# What Does This Helix-and-Strand Surface Ask of a Nanobody?

The target is an ABM domain-containing protein from Alteromonadales; the sequence used here may be only one domain of it. The binder is a nanobody, a single antibody domain that meets its target through three loops (CDRs) and, in this case, much of its framework too.

Target sequence: MQVLELVTFKAKAGTSHEKIIELNELVMEKVKEFQGFIYRSLCYQSTNQSWIDVVYWQDEASAKLAQEQFMQSEVCQQLMSVIDVESTQLQHADILLSSCTQESEQSG

Starting nanobody sequence: EVQLVESGGGLVQAGGSLRLFCAASGFTISGSVIAWLRQAPGKRREWVALITSGGSASYADSVKDRFTISRDNAKNTVSLQMNSLKPEDTAIYFCARLDGFSPTLWGQGTQVTVSS

Predicted structure:
Amino acid sequence: MQVLELVTFKAKAGTSHEKIIELNELVMEKVKEFQGFIYRSLCYQSTNQSWIDVVYWQDEASAKLAQEQFMQSEVCQQLMSVIDVESTQLQHADILLSSCTQESEQSG
Amino acid sequence: EVQLVESGGGLVQAGGSLRLFCAASGFTISGSVIAWLRQAPGKRREWVALITSGGSASYADSVKDRFTISRDNAKNTVSLQMNSLKPEDTAIYFCARLDGFSPTLWGQGTQVTVSS
């Protein structure tokens, strides 16, 4: 079952939008190479100064493996230094309908 | 139930050292990403260091080369060795289990006070 990974976070005080975008361009380059990667959009919600990172994975195992690989990277360290880590929330959900690539479905 | 408990905080002079411990109960830390965060008065908790399930360590720039995170799987603990302490390191130090970048389990914190 393909999964959505939804991450929300705020930047540390004093961190520019440009800095967050620059680091996330590096994140994009790395994440695109992880097994099971499908899609990613980084968004910003100005009403609450929140960043929203939307990622689609082929399955939950792929999402978990990608987390392990990413947490070991230098770009992860750089990102964690400029975000308000306490504000970070992560959710996974099954993708039931999508205009993206084909998916495996469970009977039921 | 599932808990993290910090210990080892205290009062120390600038230039001194202190070692913090984070003990896990109800789960095995060897399969987890564990981080230290700290909260200075009037501020939000900021990331200090992490250790991955594979044993890789990362540090915030402000503590690089002064702090060392390590894991003792036999004792089910993570520790933070803090050297060359500065008054700016004064904070409540929390350990947390991360899921991705998201802290999902927190300890209660341990106070570290660095006097000038």
């Amino acid at each position: 079952m393909q999964v959505l990974e939804l991450v929300t976070f705020k930047a540390k005080a004093g961190t520019s939008h440009e800095k967050i975008i620059e680091l996330n361009e590096l994140v994009m380059e790395k994440v695109k190479e992880f097994q099971g990667f499908i899609y990613r959009s980084l968004c910003y919600q100005s009403t609450n100064q929140s960043w929203i990172d939307v990622v689609y994975w082929q399955d939950e195992a792929s999402a978990k493996l990608a987390q392990e690989q990413f947490m070991q990277s230098e770009v992860c360290q750089q990102l964690m230094s400029v975000i308000d880590v306490e504000s970070t929330q992560l959710q996974h959900a099954d993708i039931l309908l999508s205009s993206c690539t084909q998916e495996s479905e469970q009977s039921g | 139930e599932v808990q993290l408990v910090e210990s080892g905080g205290g009062l120390v002079q600038a230039g001194g050292s202190l070692r913090l411990f984070c003990a896990a109960s109800g789960f095995t830390i060897s399969g987890s990403v564990i981080a230290w965060l700290r909260q200075a008065p009037g501020k939000r908790r900021e990331w200090v260091a992490l250790i991955t399930s594979g044993g890789s360590a990362s540090y915030a720039d402000s503590v690089k080369d002064r702090f060392t995170i390590s894991r003792d799987n036999a004792k089910n603990t993570v520790s933070l060795q803090m050297n060359s302490l500065k008054p700016e390191d004064t904070a409540i130090y929390f350990c947390a289990r991360l899921d991705g970048f998201s802290p999902t389990l927190w300890g209660q914190g341990t106070q570290v006070t660095v006097s000038s």

Residues are numbered sequentially along each chain as shown. All structures here are computed models, and each effect comes from comparing how a structure prediction model scores the interfaces; nothing has been measured, and whether any of these designs really binds is unknown.

The site poses a mixed chemical problem. Target helices present oily side chains such as Phe70, Met71 and Met80, interspersed with polar glutamines: Gln67, Gln72 and Gln77. Nearby lie charged residues, Lys12, Asp84 and Glu86, and a strand edge at Gln89 and Leu90. A binder has to cover the oily ground, satisfy the polar groups and match the charges, all at once.

In the starting model, the nanobody's framework handles the charges. Its Arg44 and Arg45 form salt bridges with target Asp84 and Glu86, and its Glu46 pairs with target Lys12. Binder Trp47 and Leu50 cover target Met80, while the CDR3 loop reaches toward the strand. Each step below changes one binder residue in the best design so far, which at first is the starting nanobody.

## 1. Asp99→Tyr

Asp99 sits in CDR3. What happens when its small, negatively charged side chain becomes a large aromatic one?

The replacement is predicted to be neutral, so the best design so far stays as it is. Asp99 has only slight contact with target Gln67 and Leu90. Tyr99 reaches much further, touching target Lys64, Gln67, Leu90 and His92, and binder Ser102 gains a side-chain hydrogen bond to the backbone of target Leu90. The contacts do not explain why so much added surface brings no predicted gain.

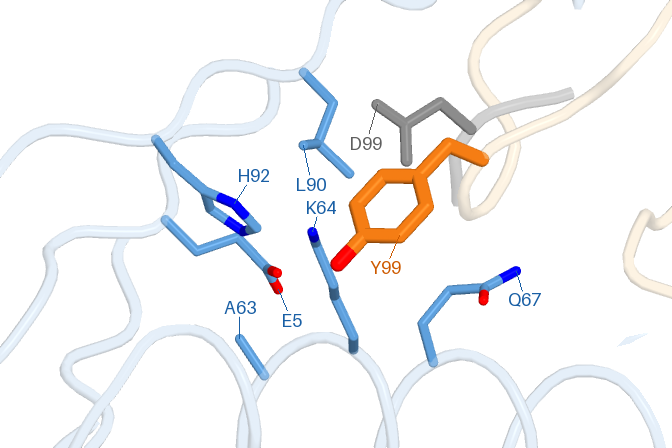
Asp99→Tyr in close-up, with the old side chain gray, the new one orange, and target residues including Lys64, Gln67, Leu90 and His92 blue. Here and below, any dashes link polar atoms that lie close in one sampled model; a bond that most other predictions lack is treated as absent in the text.

## 2. Ser102→Asn

Ser102 lies further along CDR3, facing the target's strand edge. Does a longer polar side chain suit this place?

By the model, this version is less likely to bind, and it is not carried forward. The serine side chain hydrogen-bonds to the backbone of target Thr88 and also touches Thr88 and Gln89. Asn102 keeps both neighbors and adds target Leu90, but the hydrogen bond disappears. One plausible reason is that the asparagine's polar amide is now held against the target without a hydrogen-bonding partner in the model.

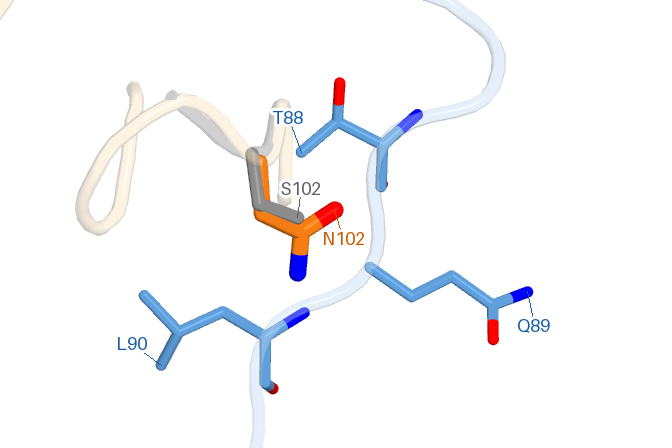
Ser102→Asn beside target residues Thr88, Gln89 and Leu90.

## 3. Phe101→Ile

Phe101 is the aromatic residue of CDR3. Can a smaller, aliphatic side chain take its place?

The replacement is predicted to stabilize the complex, and it becomes part of the best design so far. Phe101 lies against target Phe70, Met71, Cys76 and Thr88. Ile101 gives up Phe70 and Cys76, keeps Met71 and Thr88, and picks up Met80. Nearby, binder Asp99 now hydrogen-bonds to target Gln67. A compact oily side chain probably suits the methionines well enough to make up for the lost aromatic surface, though the new Asp99 bond may contribute and the model does not separate the two.

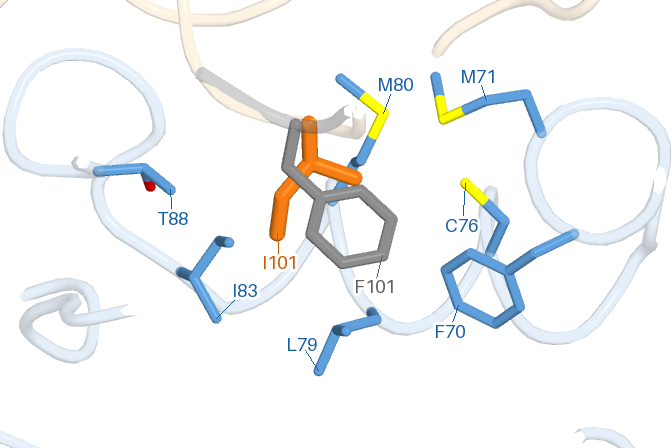
Phe101→Ile among target residues Phe70, Met71, Met80 and Thr88.

## 4. Gly54→Gln

Gly54 is in CDR2, and glycine has no side chain to offer. Would a long polar one find something to hold on the target?

Predicted binding is essentially unchanged, so Gly54 remains. The glycine only grazes target Glu68. Gln54 shifts that light touch to target Gln72, without any hydrogen bond in the model. The likely reading is that the new side chain stays too loosely engaged to matter.

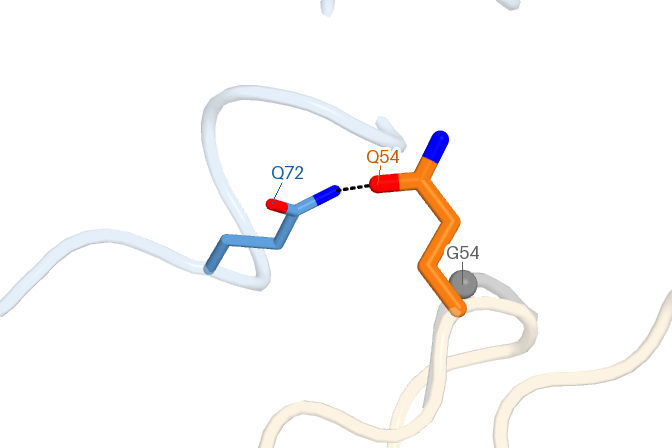
Gly54→Gln in close-up, with target residue Gln72.

## 5. Ser102→Ala

Position 102 comes up again, now in the design that carries Ile101. What if the serine loses its hydroxyl and becomes alanine?

Predicted binding is stronger, and Ala102 joins Ile101 in the best design so far. The side-chain hydrogen bond to the backbone of target Thr88 is gone, yet alanine still rests against Thr88 and Gln89 and now also meets Leu90. Asparagine at this position also loses that bond and also meets Leu90, but is predicted to be worse. A reading that fits both is that a small, nonpolar side chain suits this spot because it leaves no polar group unpaired.

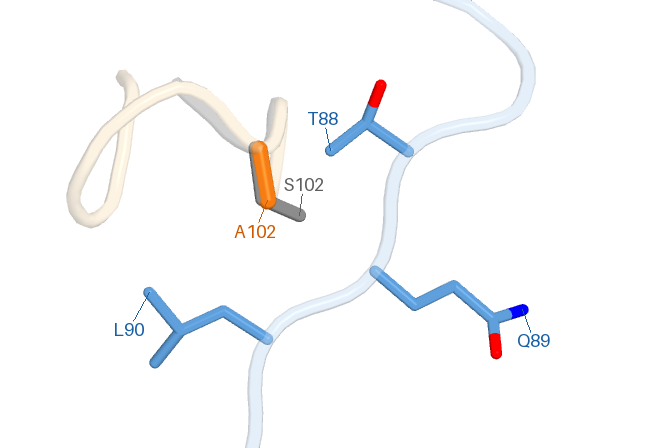
Ser102→Ala beside target residues Thr88, Gln89 and Leu90.

## 6. Leu50→Arg

Leu50 belongs to CDR2, near the middle of the interface. How does the site receive a long, positively charged side chain here?

The replacement is predicted to destabilize the complex, and Leu50 is retained. Leucine covers target Met80. Arg50 still touches Met80, adds Met71 and makes a side-chain hydrogen bond to Met71's backbone. Binder Trp47 also gains target Val85, but binder Ser58 loses Gln77 and binder Trp106 loses Glu86. The contact list alone looks fairly even; the cost probably lies in setting a positive charge against oily methionines.

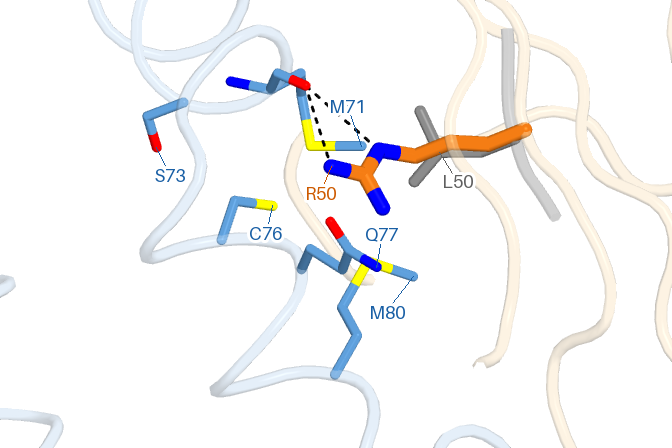
Leu50→Arg near target residues Met71, Gln77 and Met80.

## 7. Thr52→Val

Thr52, also in CDR2, carries one hydroxyl and one methyl group. Does it matter if the hydroxyl gives way to a second methyl?

The replacement is predicted to be neutral, and Thr52 stays. Both side chains lie against the same two target residues, Met71 and Gln72. Threonine and valine are close in size, and the threonine makes no hydrogen bond to the target in the model, so there is probably little to win or lose.

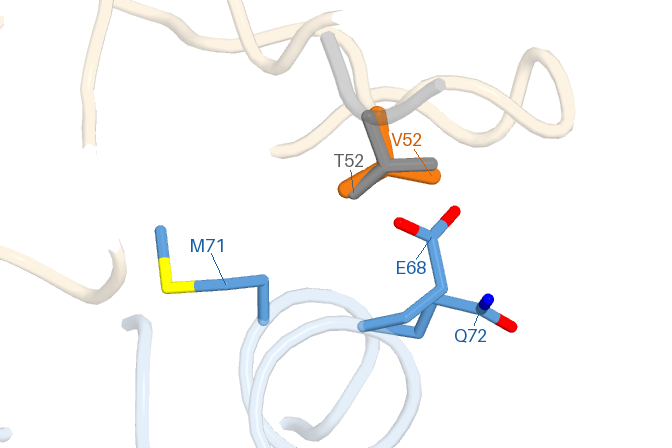
Thr52→Val with target residues Glu68, Met71 and Gln72.

## 8. Pro103→Tyr

Pro103 is a compact, rigid residue in CDR3. What does a large aromatic side chain do in its place?

This replacement is predicted to be strongly deleterious, and it is dropped. Tyr103 keeps the proline's contact with target Val85, and its backbone gains a hydrogen bond to target Thr88. Binder Leu98 also gains Met71 and Met80, and binder Asp99 gains Leu90. Against this, the salt bridge between binder Glu46 and target Lys12 is lost, as are the Asp99 hydrogen bond to Gln67 and Ile101's contact with Met71. The replacement seems to disturb its neighbors, and that disturbance may outweigh the new contacts.

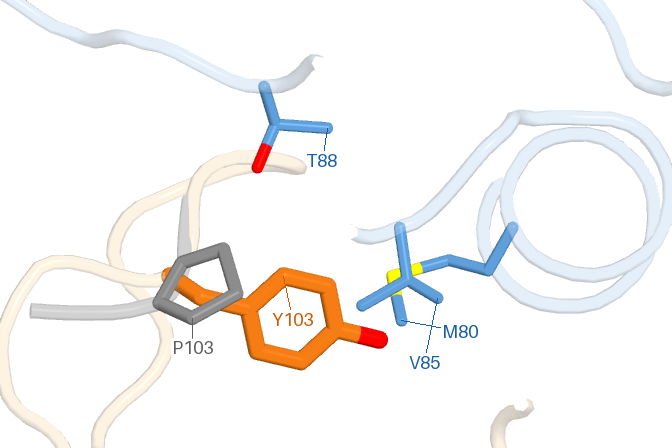
Pro103→Tyr with target residues Met80, Val85 and Thr88.

## 9. Thr52→Ile

Position 52 returns with a larger aliphatic side chain. Does extra oily bulk find a use there?

The model sees no meaningful difference, and the best design so far is unchanged. Ile52 touches the same target residues as threonine, Met71 and Gln72, and no others. As with valine, the added nonpolar character appears to gain little because it opens no new contact.

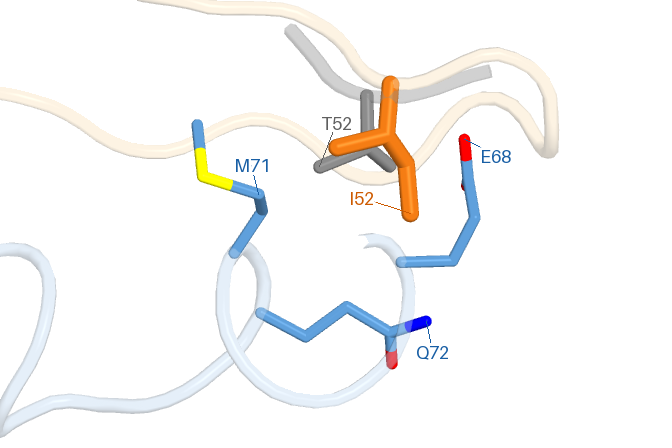
Thr52→Ile with target residues Glu68, Met71 and Gln72.

## 10. Pro103→Asn

At position 103, proline now gives way to asparagine, a polar side chain much smaller than tyrosine. Can hydrogen bonding serve here?

Predicted binding is far weaker, so Pro103 is kept. Asn103 gains several hydrogen bonds: its side chain reaches the backbone of target Val85 and also bonds with Thr88, while its own backbone bonds with Thr88 too. Binder Val33 gains Met71 and binder Ile101 gains Ile83. But the proline's packing against Val85 is gone, Ile101 loses Met71, and binder Trp106 loses Glu86. New polar bonds evidently do not make up for the change in the model, perhaps because the oily contacts around them are disrupted.

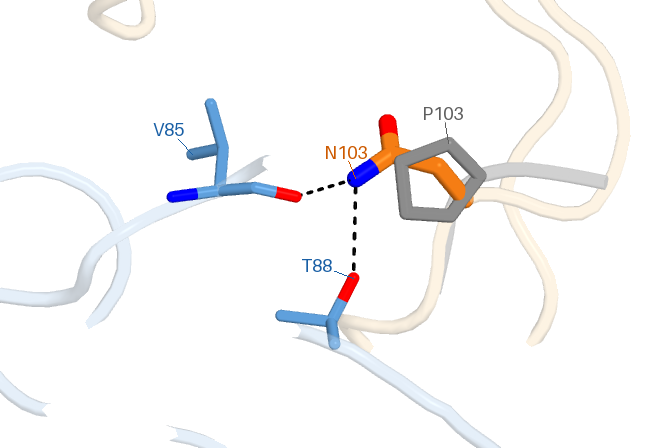
Pro103→Asn with target residues Val85 and Thr88.

## 11. Gly54→Ser

What if Gly54 in CDR2 gains just a small hydroxyl-bearing side chain?

The outcome is predicted to be neutral, and the glycine remains. In the best design so far, Gly54 has no lasting contact with the target. Ser54 forms a hydrogen bond to target Gln72, yet this adds no clear predicted benefit. A single polar bond to a glutamine may be worth little here; the contacts do not settle the matter.

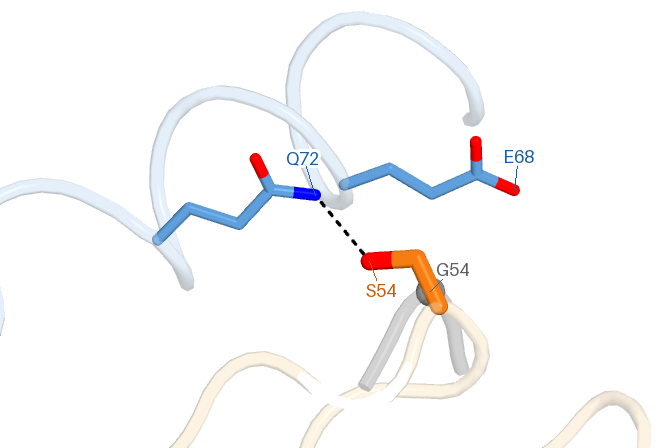
Gly54→Ser with target residues Glu68 and Gln72.

## 12. Ser56→Tyr

Ser56 sits near the end of CDR2. Would a large aromatic side chain with a hydroxyl strengthen this part of the interface?

The replacement leaves predicted binding about the same, and Ser56 stays. Serine rests against target Gln72. Tyr56 does so as well, and its side chain adds a hydrogen bond to Gln72's backbone. Meanwhile, binder Ser58 loses its contact with target Gln77. The gain and the loss may roughly offset each other.

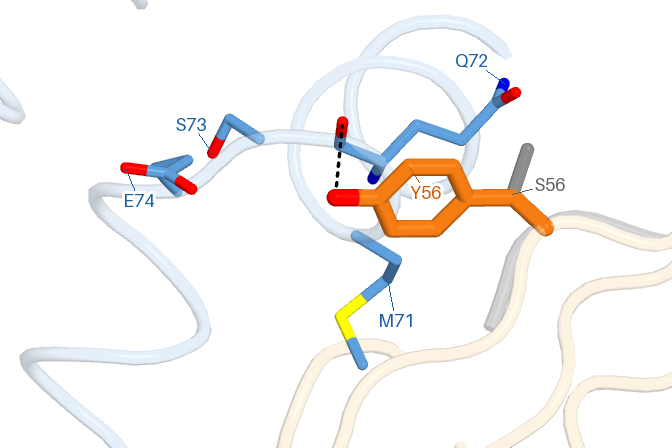
Ser56→Tyr with target residues Met71, Gln72, Ser73 and Glu74.

## 13. Gly100→Phe

Gly100 lies in CDR3, beside Ile101. What follows when this bare position receives a large aromatic ring?

The change is predicted to be neutral and is not carried forward. The glycine only brushes target Gln67, Met71 and Leu90, whereas Phe100 settles against Val7, Gln67, Phe70 and Met71. Binder Val33 and Leu50 both gain Met71, and binder Trp47 gains Val85. In exchange, binder Thr52 loses Met71, Ser58 loses Gln77, and Asp99 loses its hydrogen bond to Gln67. The added oily contact is probably balanced by these losses.

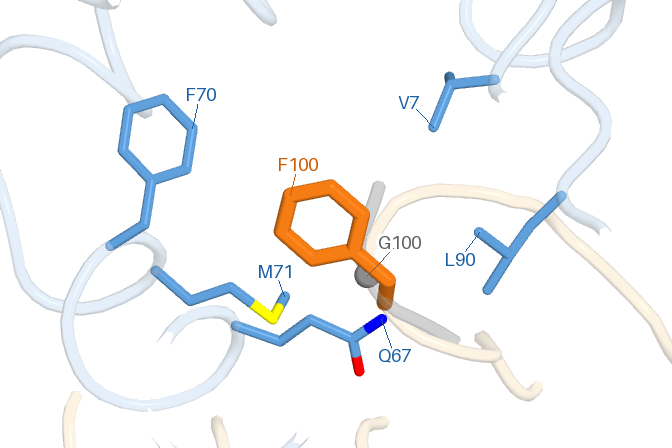
Gly100→Phe among target residues Val7, Gln67, Phe70, Met71 and Leu90.

## 14. Pro103→Val

Valine is nonpolar, like proline, and similar in size. Is that likeness enough at position 103?

By the model, this design is less likely to bind, and Pro103 remains. Val103 loses the contact with target Val85, while its backbone hydrogen-bonds to Thr88. Binder Val33 gains Met71, Asp99 gains Leu90, and Ile101 gains Phe9. However, binder Leu50 loses Met80, and Ile101 loses both Met71 and Thr88. Similar size and oiliness do not appear to be sufficient. All three replacements at this position cost Ile101 its contact with Met71, which hints that proline helps hold the loop in a favorable arrangement.

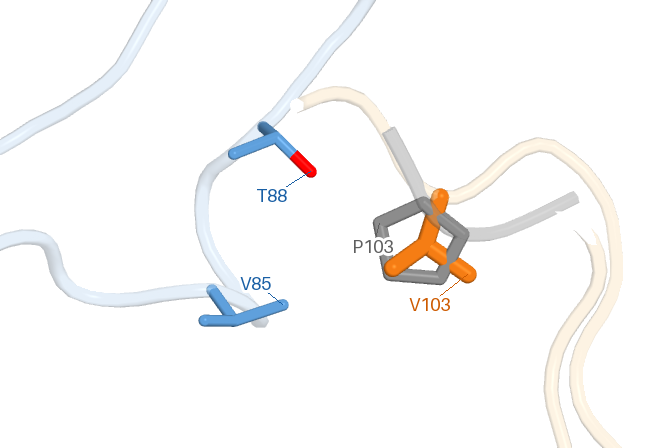
Pro103→Val with target residues Val85 and Thr88.

## 15. Leu98→Phe

Leu98 stands at the start of CDR3. Does an aromatic side chain make better use of the position than an aliphatic one?

Predicted binding holds level, and Leu98 stays in place. Leucine makes only marginal contact with target Met71 and Met80. Phe98 presses against Met80 and Val85, and binder Ile101 gains Phe70. These are sensible oily contacts, and nothing in the modelled interface clearly shows why they fail to improve the prediction.

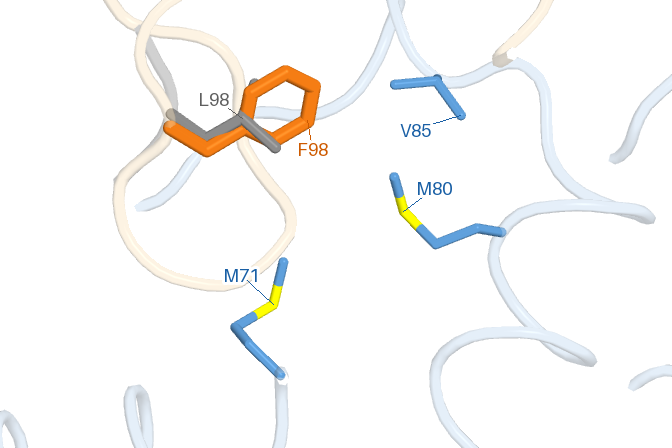
Leu98→Phe with target residues Met71, Met80 and Val85.

## 16. Ser56→Asn

Here Ser56 in CDR2 becomes asparagine, a somewhat larger polar residue. Does its amide change the outcome?

It is predicted to make no real difference, so serine is retained. Both residues touch target Gln72, and asparagine forms no hydrogen bond to the target in the model. With one polar side chain exchanged for another and the same neighbor touched, little would be expected to change.

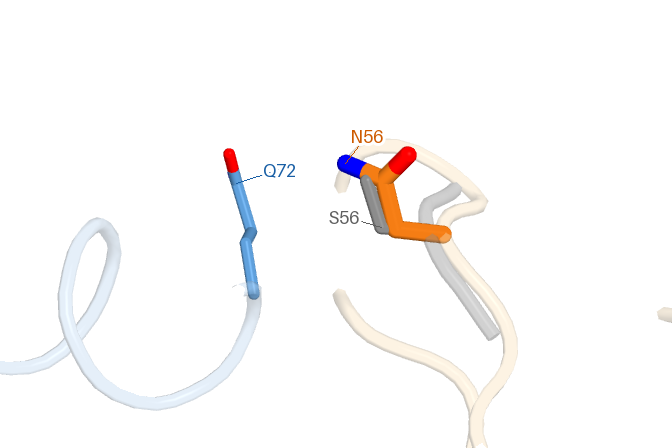
Ser56→Asn with target residue Gln72.

## 17. Asp99→His

Asp99 now has a hydrogen bond to target Gln67, which it lacked in the starting design. What happens if it becomes histidine?

The replacement is predicted to be neutral, and Asp99 is kept. His99 gives up the bond to Gln67 and lies against target Leu90 instead, while binder Ser58 loses Gln77. Contact with Leu90 may compensate for the lost polar bond. Whatever the balance, the Gln67 bond does not look indispensable.

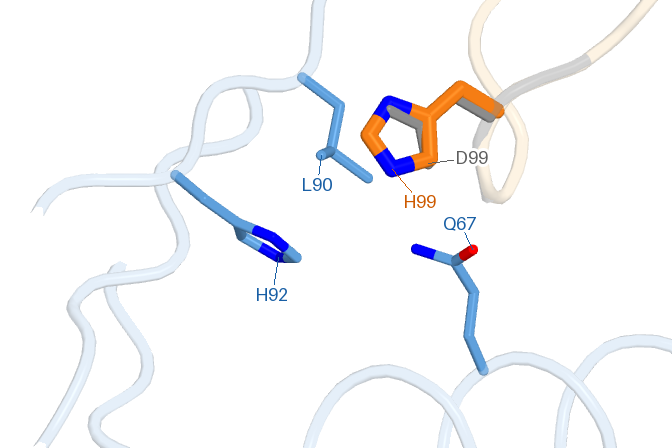
Asp99→His with target residues Gln67, Leu90 and His92.

## 18. Gly54→Arg

Target Glu68 is negatively charged and lies near position 54. Can a long, positively charged side chain exploit it?

The model rates the two designs about equally, and Gly54 remains. Where glycine has no lasting contact, Arg54 touches both Glu68 and Gln72. The charges are complementary, but no salt bridge forms in the model, which may be why the added reach earns so little.

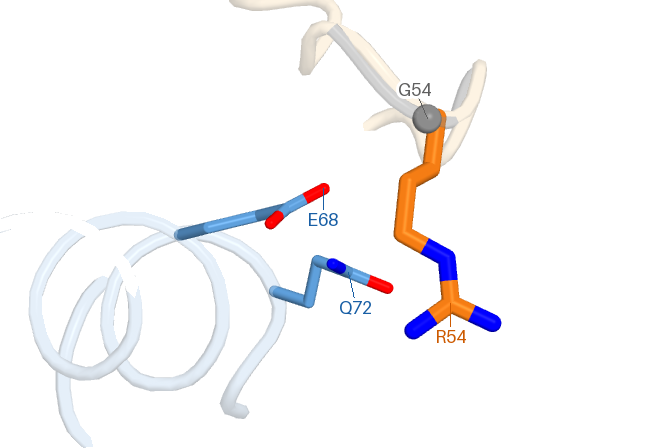
Gly54→Arg with target residues Glu68 and Gln72.

## 19. Ser56→Lys

Back at position 56 in CDR2, what does a long, positively charged side chain do in place of serine?

This replacement, too, is predicted to be neutral, and serine stays. Lys56 touches target Gln72, just as Ser56 does, and makes no salt bridge or hydrogen bond in the model. Its charge probably finds no partner that would make it useful.

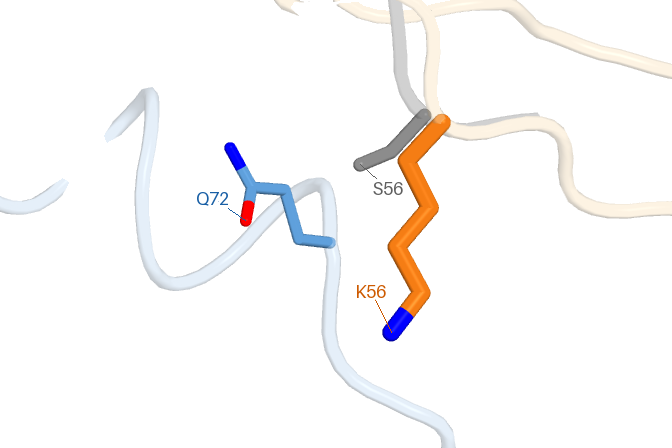
Ser56→Lys with target residue Gln72.

## The best design overall

The best design is the one that carries Phe101→Ile and Ser102→Ala together. Its predicted binding is stronger than the starting nanobody's, and the model is confident in its interface.

Final nanobody sequence: EVQLVESGGGLVQAGGSLRLFCAASGFTISGSVIAWLRQAPGKRREWVALITSGGSASYADSVKDRFTISRDNAKNTVSLQMNSLKPEDTAIYFCARLDGIAPTLWGQGTQVTVSS

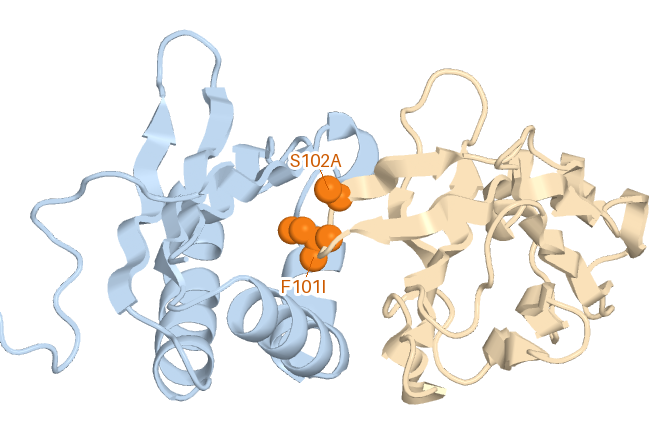
The whole final complex, with the target pale blue, the binder pale orange, and the side chains that differ from the start, at positions 101 and 102, shown as orange spheres.

## What this target wants from a binder

The predictions favor a compact, oily CDR3 tip. At binder position 101, isoleucine is preferred to phenylalanine, lying against target Met71, Met80 and Thr88. At position 102, small and nonpolar works best: alanine improves on serine, while asparagine does worse than serine. Those two comparisons come from designs with different residues at 101, so the ranking carries some doubt.

Position 103 is the most sensitive of those tested. Proline is favored over tyrosine, asparagine and valine, even though each of them gains a backbone hydrogen bond to target Thr88. Avoid trading it away for new contacts or polar bonds alone.

At position 50, the predictions favor leucine over arginine, so a charge facing Met71 and Met80 is best avoided. Only that one alternative is tried.

Positions 52, 54, 56, 98, 99 and 100 look tolerant. Larger, more polar or charged side chains often add contacts there, especially to target Gln72, without a predicted gain. More contact is not, by itself, a better interface.

The framework supplies the charge matching: Arg44 with target Asp84, Arg45 with Glu86, and Glu46 with Lys12. Trp47 adds cover over Gln77 and Met80. None of these residues is replaced here, so their importance is inferred from the modelled contacts; keeping them is the cautious choice.